# A nanobody against a glutathione-dependent formaldehyde-activating protein

Target, from Tieghemostelium lacteum: MFEIHFNKHLLQTFKMSTTEDQQKQQLKTYNGSCHCKAITYEAEMDLSQGTGKCNCSICFKSRNWIAFIKDVNQFKLLTGKEMLGNYQFGKKTCTHHFCKACGVRVYLYGNMGNFDFICLNVPTIDNLSQKEFSELTIKCSNGASDDFYNQPEFFSHL

Starting nanobody: QVQLQESGGGLVQPGGSLRLSCAASGSIRKFPFIGWYRQDPGKGRELVALIFGFFGVFYAGSVKGRFTISRDNAKNTVYLEMSSLKPEDTAVYYCNAGHSVSAADETEFWGQGTQVTVSS

Backbone model:
Amino acid sequence: MFEIHFNKHLLQTFKMSTTEDQQKQQLKTYNGSCHCKAITYEAEMDLSQGTGKCNCSICFKSRNWIAFIKDVNQFKLLTGKEMLGNYQFGKKTCTHHFCKACGVRVYLYGNMGNFDFICLNVPTIDNLSQKEFSELTIKCSNGASDDFYNQPEFFSHL
Amino acid sequence: QVQLQESGGGLVQPGGSLRLSCAASGSIRKFPFIGWYRQDPGKGRELVALIFGFFGVFYAGSVKGRFTISRDNAKNTVYLEMSSLKPEDTAVYYCNAGHSVSAADETEFWGQGTQVTVSS
């Protein structure tokens, strides 16, 4: 089931990622938090655009399941700025934010020179049911092999 | 370490079309972000179109519906198809490949730019 759905979705999504964004986008408001609720946020995004997982070491060890926010103004931290932990490595272009109290990863902030972006940790969204989470499209990338456009051979454990 | 080279610019009349190409000297699959920027003289570079890995594409509002970004991984080439061109689209267009999240020492890479002029 996942293999058939995943293969169809990969082909459909590649086609949709080059043309669908020219058609329309439907933003919805989501509210989220870490486990202890010290950190809360509001985000406007279109989850039908897809979500992602990656086998690179930081994503695998942190169990990241992310949604990409193109315009950082669509994300608003409501409470708990002082409880945000920060982790950076390498060139420090990305800051991984987690709750210092409960350890939950909330979001990543990235700066790519002429723009910035947010990657939201999808499980921190509070106004989705388990059924709705299960229906989200998840694409796995092979970041361990520096390939962000193709699925890795082994991905069911991500 | 990656070199980017743009081509396809030129002079065109309003309403016309151009296709810009950006040839990379190496694999573009390792860049989660790759796209096109443009610059008026004396101003900063403006994002025109961006590919976000497999998540999708972004277009600046001023070009949405008129420009299409695409890529050919086998040729290591990114394209910008421009149609319904306006005098306001006149600029130097730059290709950019953004940071690899798995290669902590890599930064962004820019091409030399290609001039697009839409006659008024």

The site combined strand residues of the target, including I66, F68, F117 and K139 to S141, with loops carrying M112, F115, F148 and Y149. The nanobody met it largely through aromatic side chains in CDR1 and CDR2. Numbering runs sequentially along each chain and follows no antibody scheme.

All structures and binding effects here were computed, not measured, and may be mistaken. Each design was built on, and compared with, the best one so far, called the working design.

## CDR1 and CDR2 on the target's strands and loops

G56A was expected to strengthen the complex. Glycine at this CDR2 position had made no steady contact, whereas alanine packed on target F68, so the added methyl group probably filled a small hydrophobic gap. Nearby, binder F52 gained target I66, while binder F55 lost both I66 and T51. The mutation entered the working design.

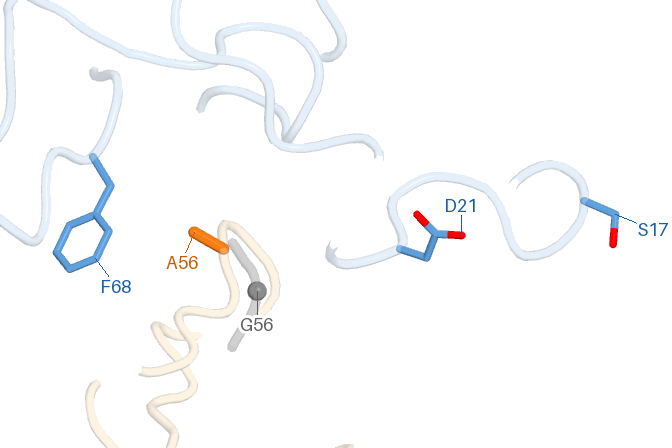
G56A near target S17, D21 and F68, with the old side chain gray, the new one orange and target residues blue. Dashes in these pictures mark polar contacts in a single prediction; the text counts only contacts that most of the models share.

Binding-wise, the F33I variant was predicted to be severely impaired. In CDR1, phenylalanine had packed on target F68, M112, F115 and F117; with isoleucine, the binder could not be placed reliably. A smaller, branched side chain presumably could not span this patch as a flat ring did. F33 stayed.

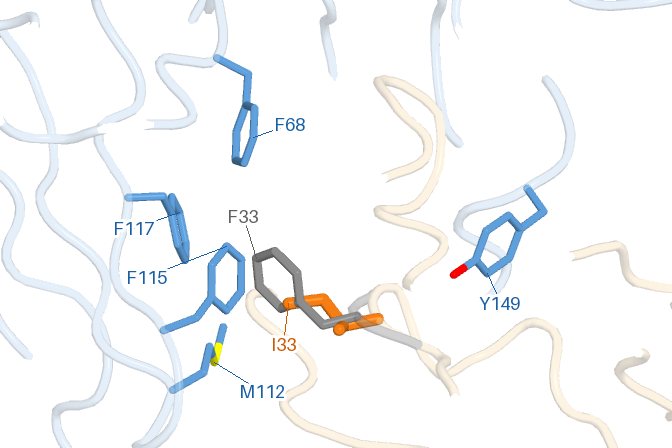
F33I with target F68, M112, F115, F117 and Y149.

Taken together, I28M and F52L weakened predicted affinity. Either residue at CDR1 position 28 only grazed target Y149. In CDR2, F52 had packed on target I66, F68 and C119, but leucine kept only F68, and the binder shifted. The missing ring was the likelier cause, although the pairing left that unproven. Neither mutation was kept.

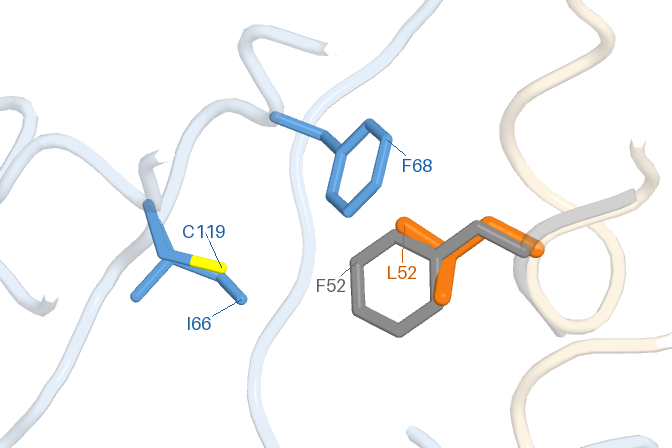
F52L with target I66, F68 and C119.

With F54D and N96G, modelled binding went down sharply, and no trustworthy pose emerged. Binder F54 in CDR2 had lain against target K139 to S141 and Y149 to Q151, with hydrogen bonds involving the backbone to K139 and F148. Binder N96 in CDR3 had hardly reached target N114. Replacing a well-packed ring with a small charged group was the more obvious suspect, though glycine might also have loosened CDR3. Both were dropped.

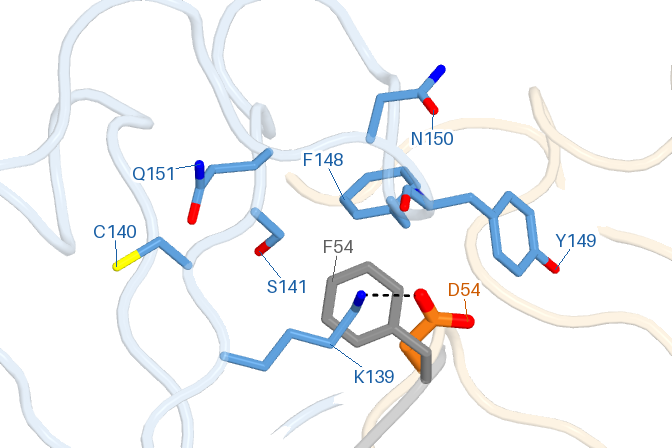
F54D with target K139 to S141 and F148 to Q151.

The I34L variant was predicted to hold the target more tightly. Both isomers packed on target Y149 from CDR1, so the contacts did not explain the gain. L34 joined A56 in the working design.

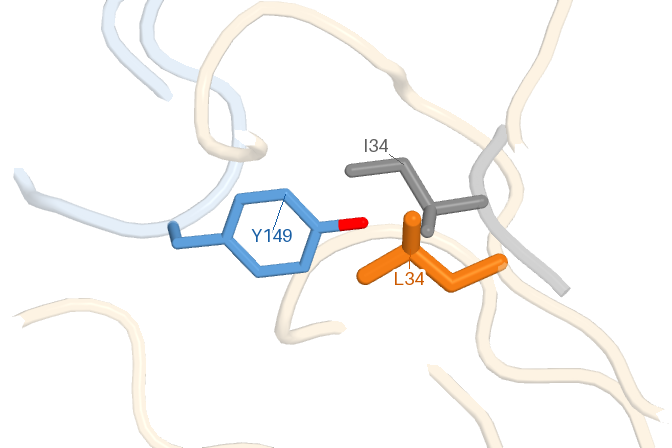
I34L beside target Y149.

## CDR2 and CDR3 around target K70 and the K91 loop

F58W and S100M together were expected to strengthen the complex greatly. In CDR2, tryptophan kept phenylalanine's packing on target K70, reached D71 and hydrogen-bonded to it, something its indole NH allows and a phenyl ring does not. In CDR3, serine had lacked a steady partner, whereas methionine packed on target C94, M112 and F117 and made a backbone hydrogen bond to T93. Its long, flexible side chain seemed well suited to that hydrophobic surface. The credit could not be divided, and both were carried forward.

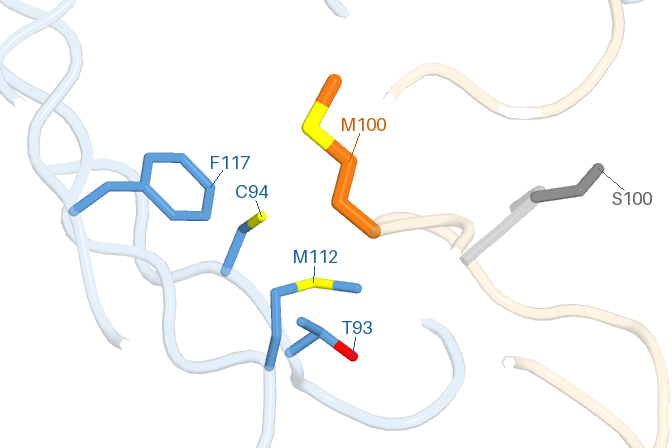
S100M with target T93, C94, M112 and F117, the old binder overlaid on the new pose.

For predicted binding, the A104D variant was essentially unchanged. This CDR3 position hydrogen-bonded to target K91 through the backbone before and after, which may be why the new charge mattered little. The working design kept alanine.

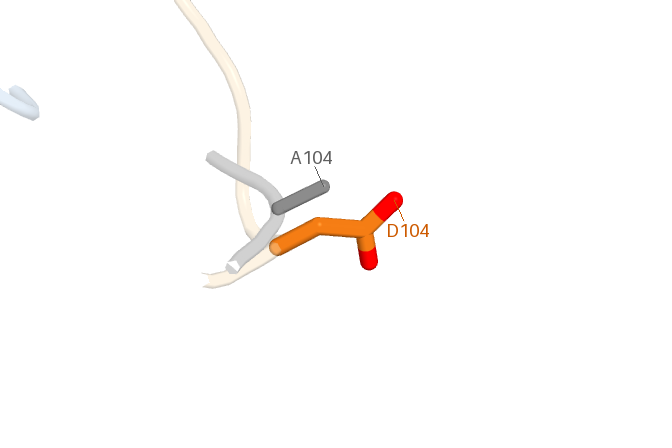
A104D, with no target residue near enough to be drawn.

F52Y greatly weakened computed affinity. Tyrosine in CDR2 kept target F68 but exchanged I66 and C119 for K70, and neighboring binder F54 lost its hydrogen bond to target K139 and its packing on C140. The hydroxyl probably fitted poorly in the nonpolar space. Together with the leucine design, this suggested a need for phenylalanine's particular size and character, and F52 was retained.

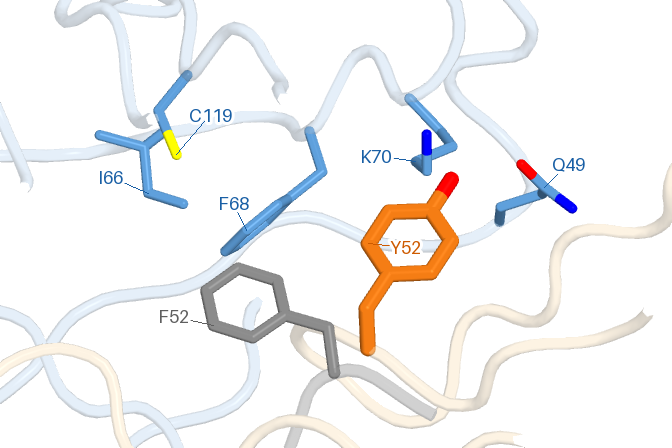
F52Y with target Q49, I66, F68, K70 and C119.

## The binder's loops near target Q22, F89 and D147 to Y149

With R29S and A103G, predicted binding stayed put. Like arginine, serine in CDR1 packed on target D147 and kept a main-chain hydrogen bond with F148, which needs no particular side chain. CDR3 position 103 had no steady contact in either form. Neither mutation was adopted.

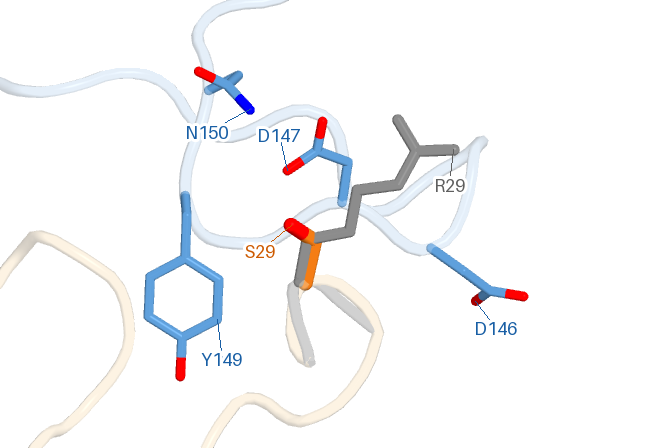
R29S with target D146, D147, Y149 and N150.

Had E106Y been adopted, the target was expected to be held about equally tightly. Glutamate in CDR3 had no regular partner, while tyrosine packed on target M112, and binder A103 and A104 reached target F89. However, binder F33 lost M112, and the framework lost backbone hydrogen bonds to target Q22. Gains and losses may have cancelled, and E106 remained.

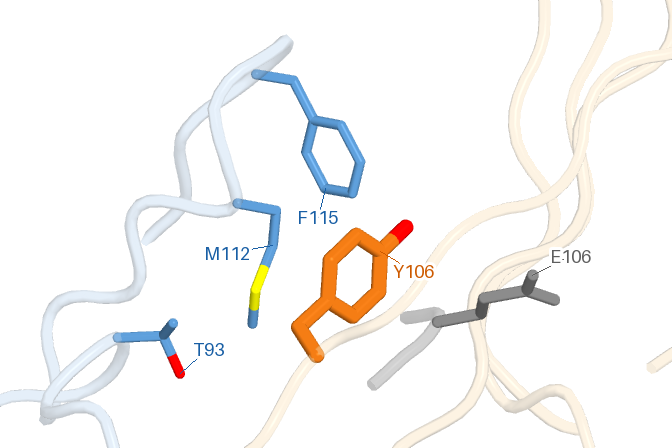
E106Y with target T93, M112 and F115, the old binder overlaid on the new pose.

I51L with Y59S, both in CDR2, was expected to leave the complex much as it was. Leucine only brushed target Y149, where isoleucine had packed, and serine gave up tyrosine's contact with target Q22. The framework's backbone hydrogen bonds to Q22 also disappeared, suggesting that this helix contributed little. The pair was set aside.

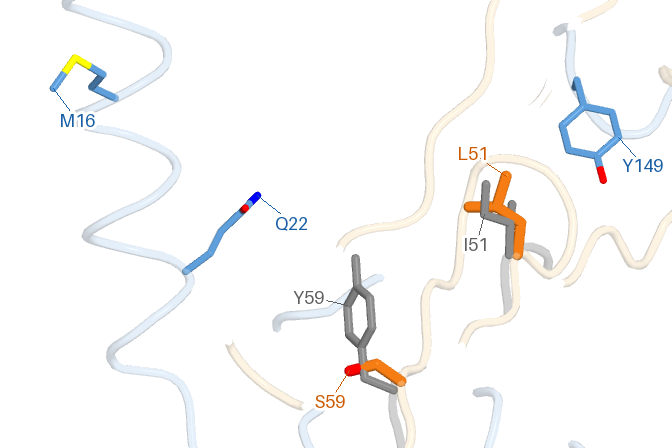
I51L and Y59S with target M16, Q22 and Y149.

In predicted binding, the R29E variant was about level. Glutamate kept the packing on target D147 and the main-chain bond with F148, and added contact with Y149. Reversing the charge beside an aspartate might have been costly, so the result implied that charge mattered little here. R29 stayed.

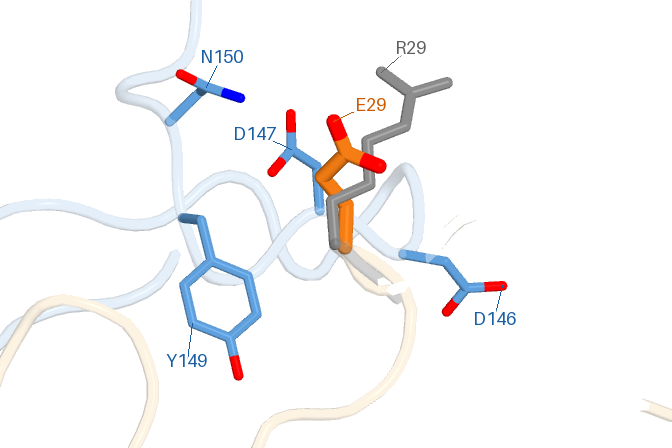
R29E with target D146, D147, Y149 and N150.

L34I with V101E left modelled affinity roughly as it was. The restored isoleucine still packed on target Y149. In CDR3, glutamate kept valine's contact with target F89, added C94 and hydrogen-bonded to H96, while binder A104 lost its bond to target K91. Glutamate might have offset the reversal of the earlier I34L gain, but it was never tested alone. Neither was kept.

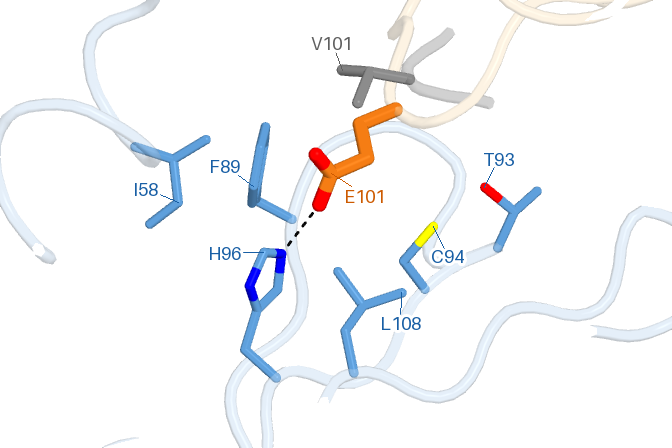
V101E with target I58, F89, T93, C94, H96 and L108.

With R29S alone, computed binding again held steady. This time serine lost the packing on target D147 but preserved the main-chain bond with F148, further evidence that the backbone did the useful work here. The working design was unchanged.

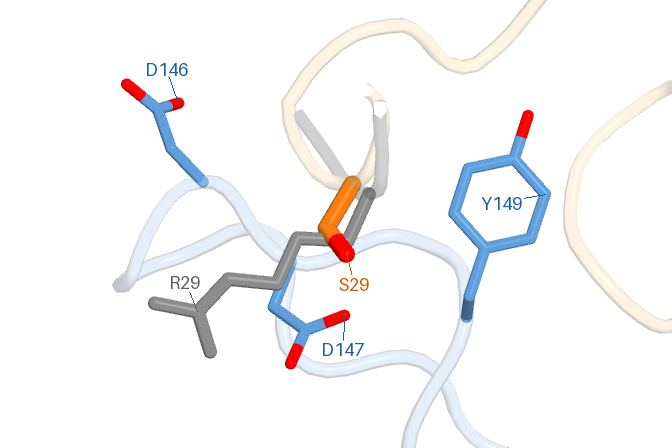
R29S with target D146, D147 and Y149.

Y59R with H99R was predicted to hold the target about as tightly as before. In CDR2, packing on target Q22 gave way to a glancing contact with Q23, and the framework's backbone bonds to Q22 went too. In CDR3, histidine had packed on target F148, whereas arginine only skimmed M112. The lost contacts appeared dispensable, but the pair offered no gain and was not adopted.

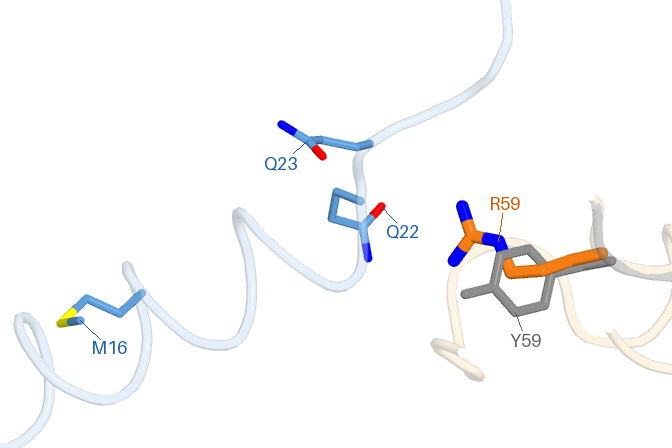
Y59R with target M16, Q22 and Q23.

## CDR2 beside target G52, K139 and S141

F55N was expected to weaken the complex greatly. Phenylalanine had packed on target G52, K139 and S141, while asparagine found no lasting contact. The binder shifted, and its F33 lost target F68 and F115. The ring, lying over small residues and a lysine, had probably steadied the whole pose. F55 was retained.

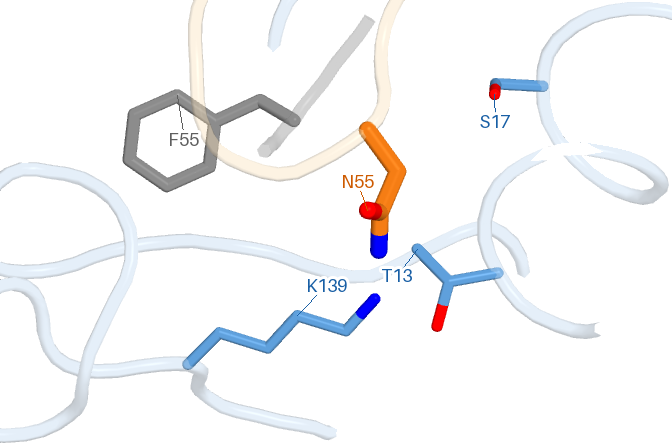
F55N with target T13, S17 and K139, the old binder overlaid on the new pose.

Binding-wise, the variant with F55D and H99Q was predicted to be heavily impaired. Aspartate lost the ring's contacts and scarcely met target Y149, while glutamine in CDR3 traded target F148 for a faint contact with D146. Again the pose moved and binder F33 lost target F68 and F115. The resemblance to F55N pointed to position 55, though H99Q was not tested separately. Both were rejected.

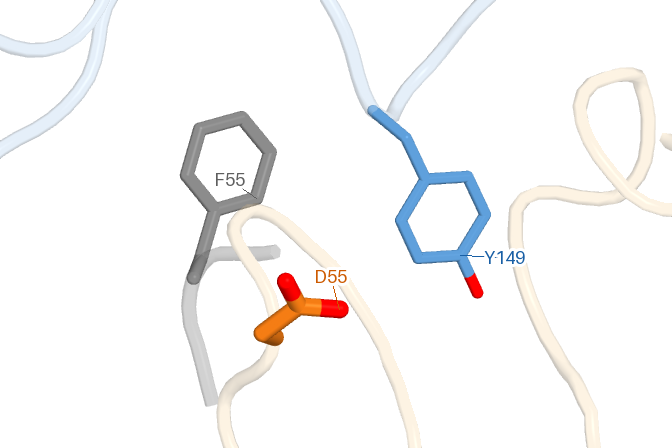
F55D beside target Y149, the old binder overlaid on the new pose.

## The whole interface

The best design carried I34L, G56A, F58W and S100M. It was predicted to bind far better than the starting nanobody, with a confidently modelled interface.

Final nanobody: QVQLQESGGGLVQPGGSLRLSCAASGSIRKFPFLGWYRQDPGKGRELVALIFGFFAVWYAGSVKGRFTISRDNAKNTVYLEMSSLKPEDTAVYYCNAGHMVSAADETEFWGQGTQVTVSS

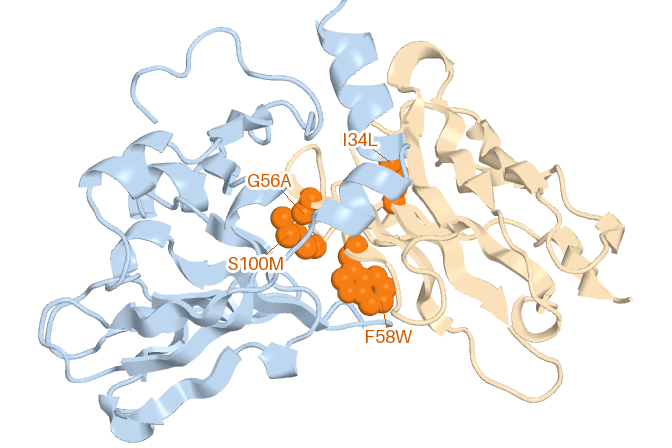
The final complex, with the target pale blue, the binder pale orange and side chains that differ from the start as orange spheres.

The predictions favored a core of binder phenylalanines: F33 on target F68, M112, F115 and F117; F52 on I66, F68 and C119; F55 on G52, K139 and S141; and probably F54 between the K139 strand and the Y149 loop. Around that core, they favored alanine at binder position 56 against target F68 and leucine at 34 against Y149. They also favored, as a pair, tryptophan at 58 for target K70 and D71 and methionine at 100 for C94, M112 and F117.

Binder positions 29 and 104, which hydrogen-bonded through the backbone, tolerated other side chains, and contacts with target Q22 seemed optional. What the predictions argued against was disturbing the core rings, whether with smaller aliphatic residues, polar or charged ones, or even an added hydroxyl at position 52.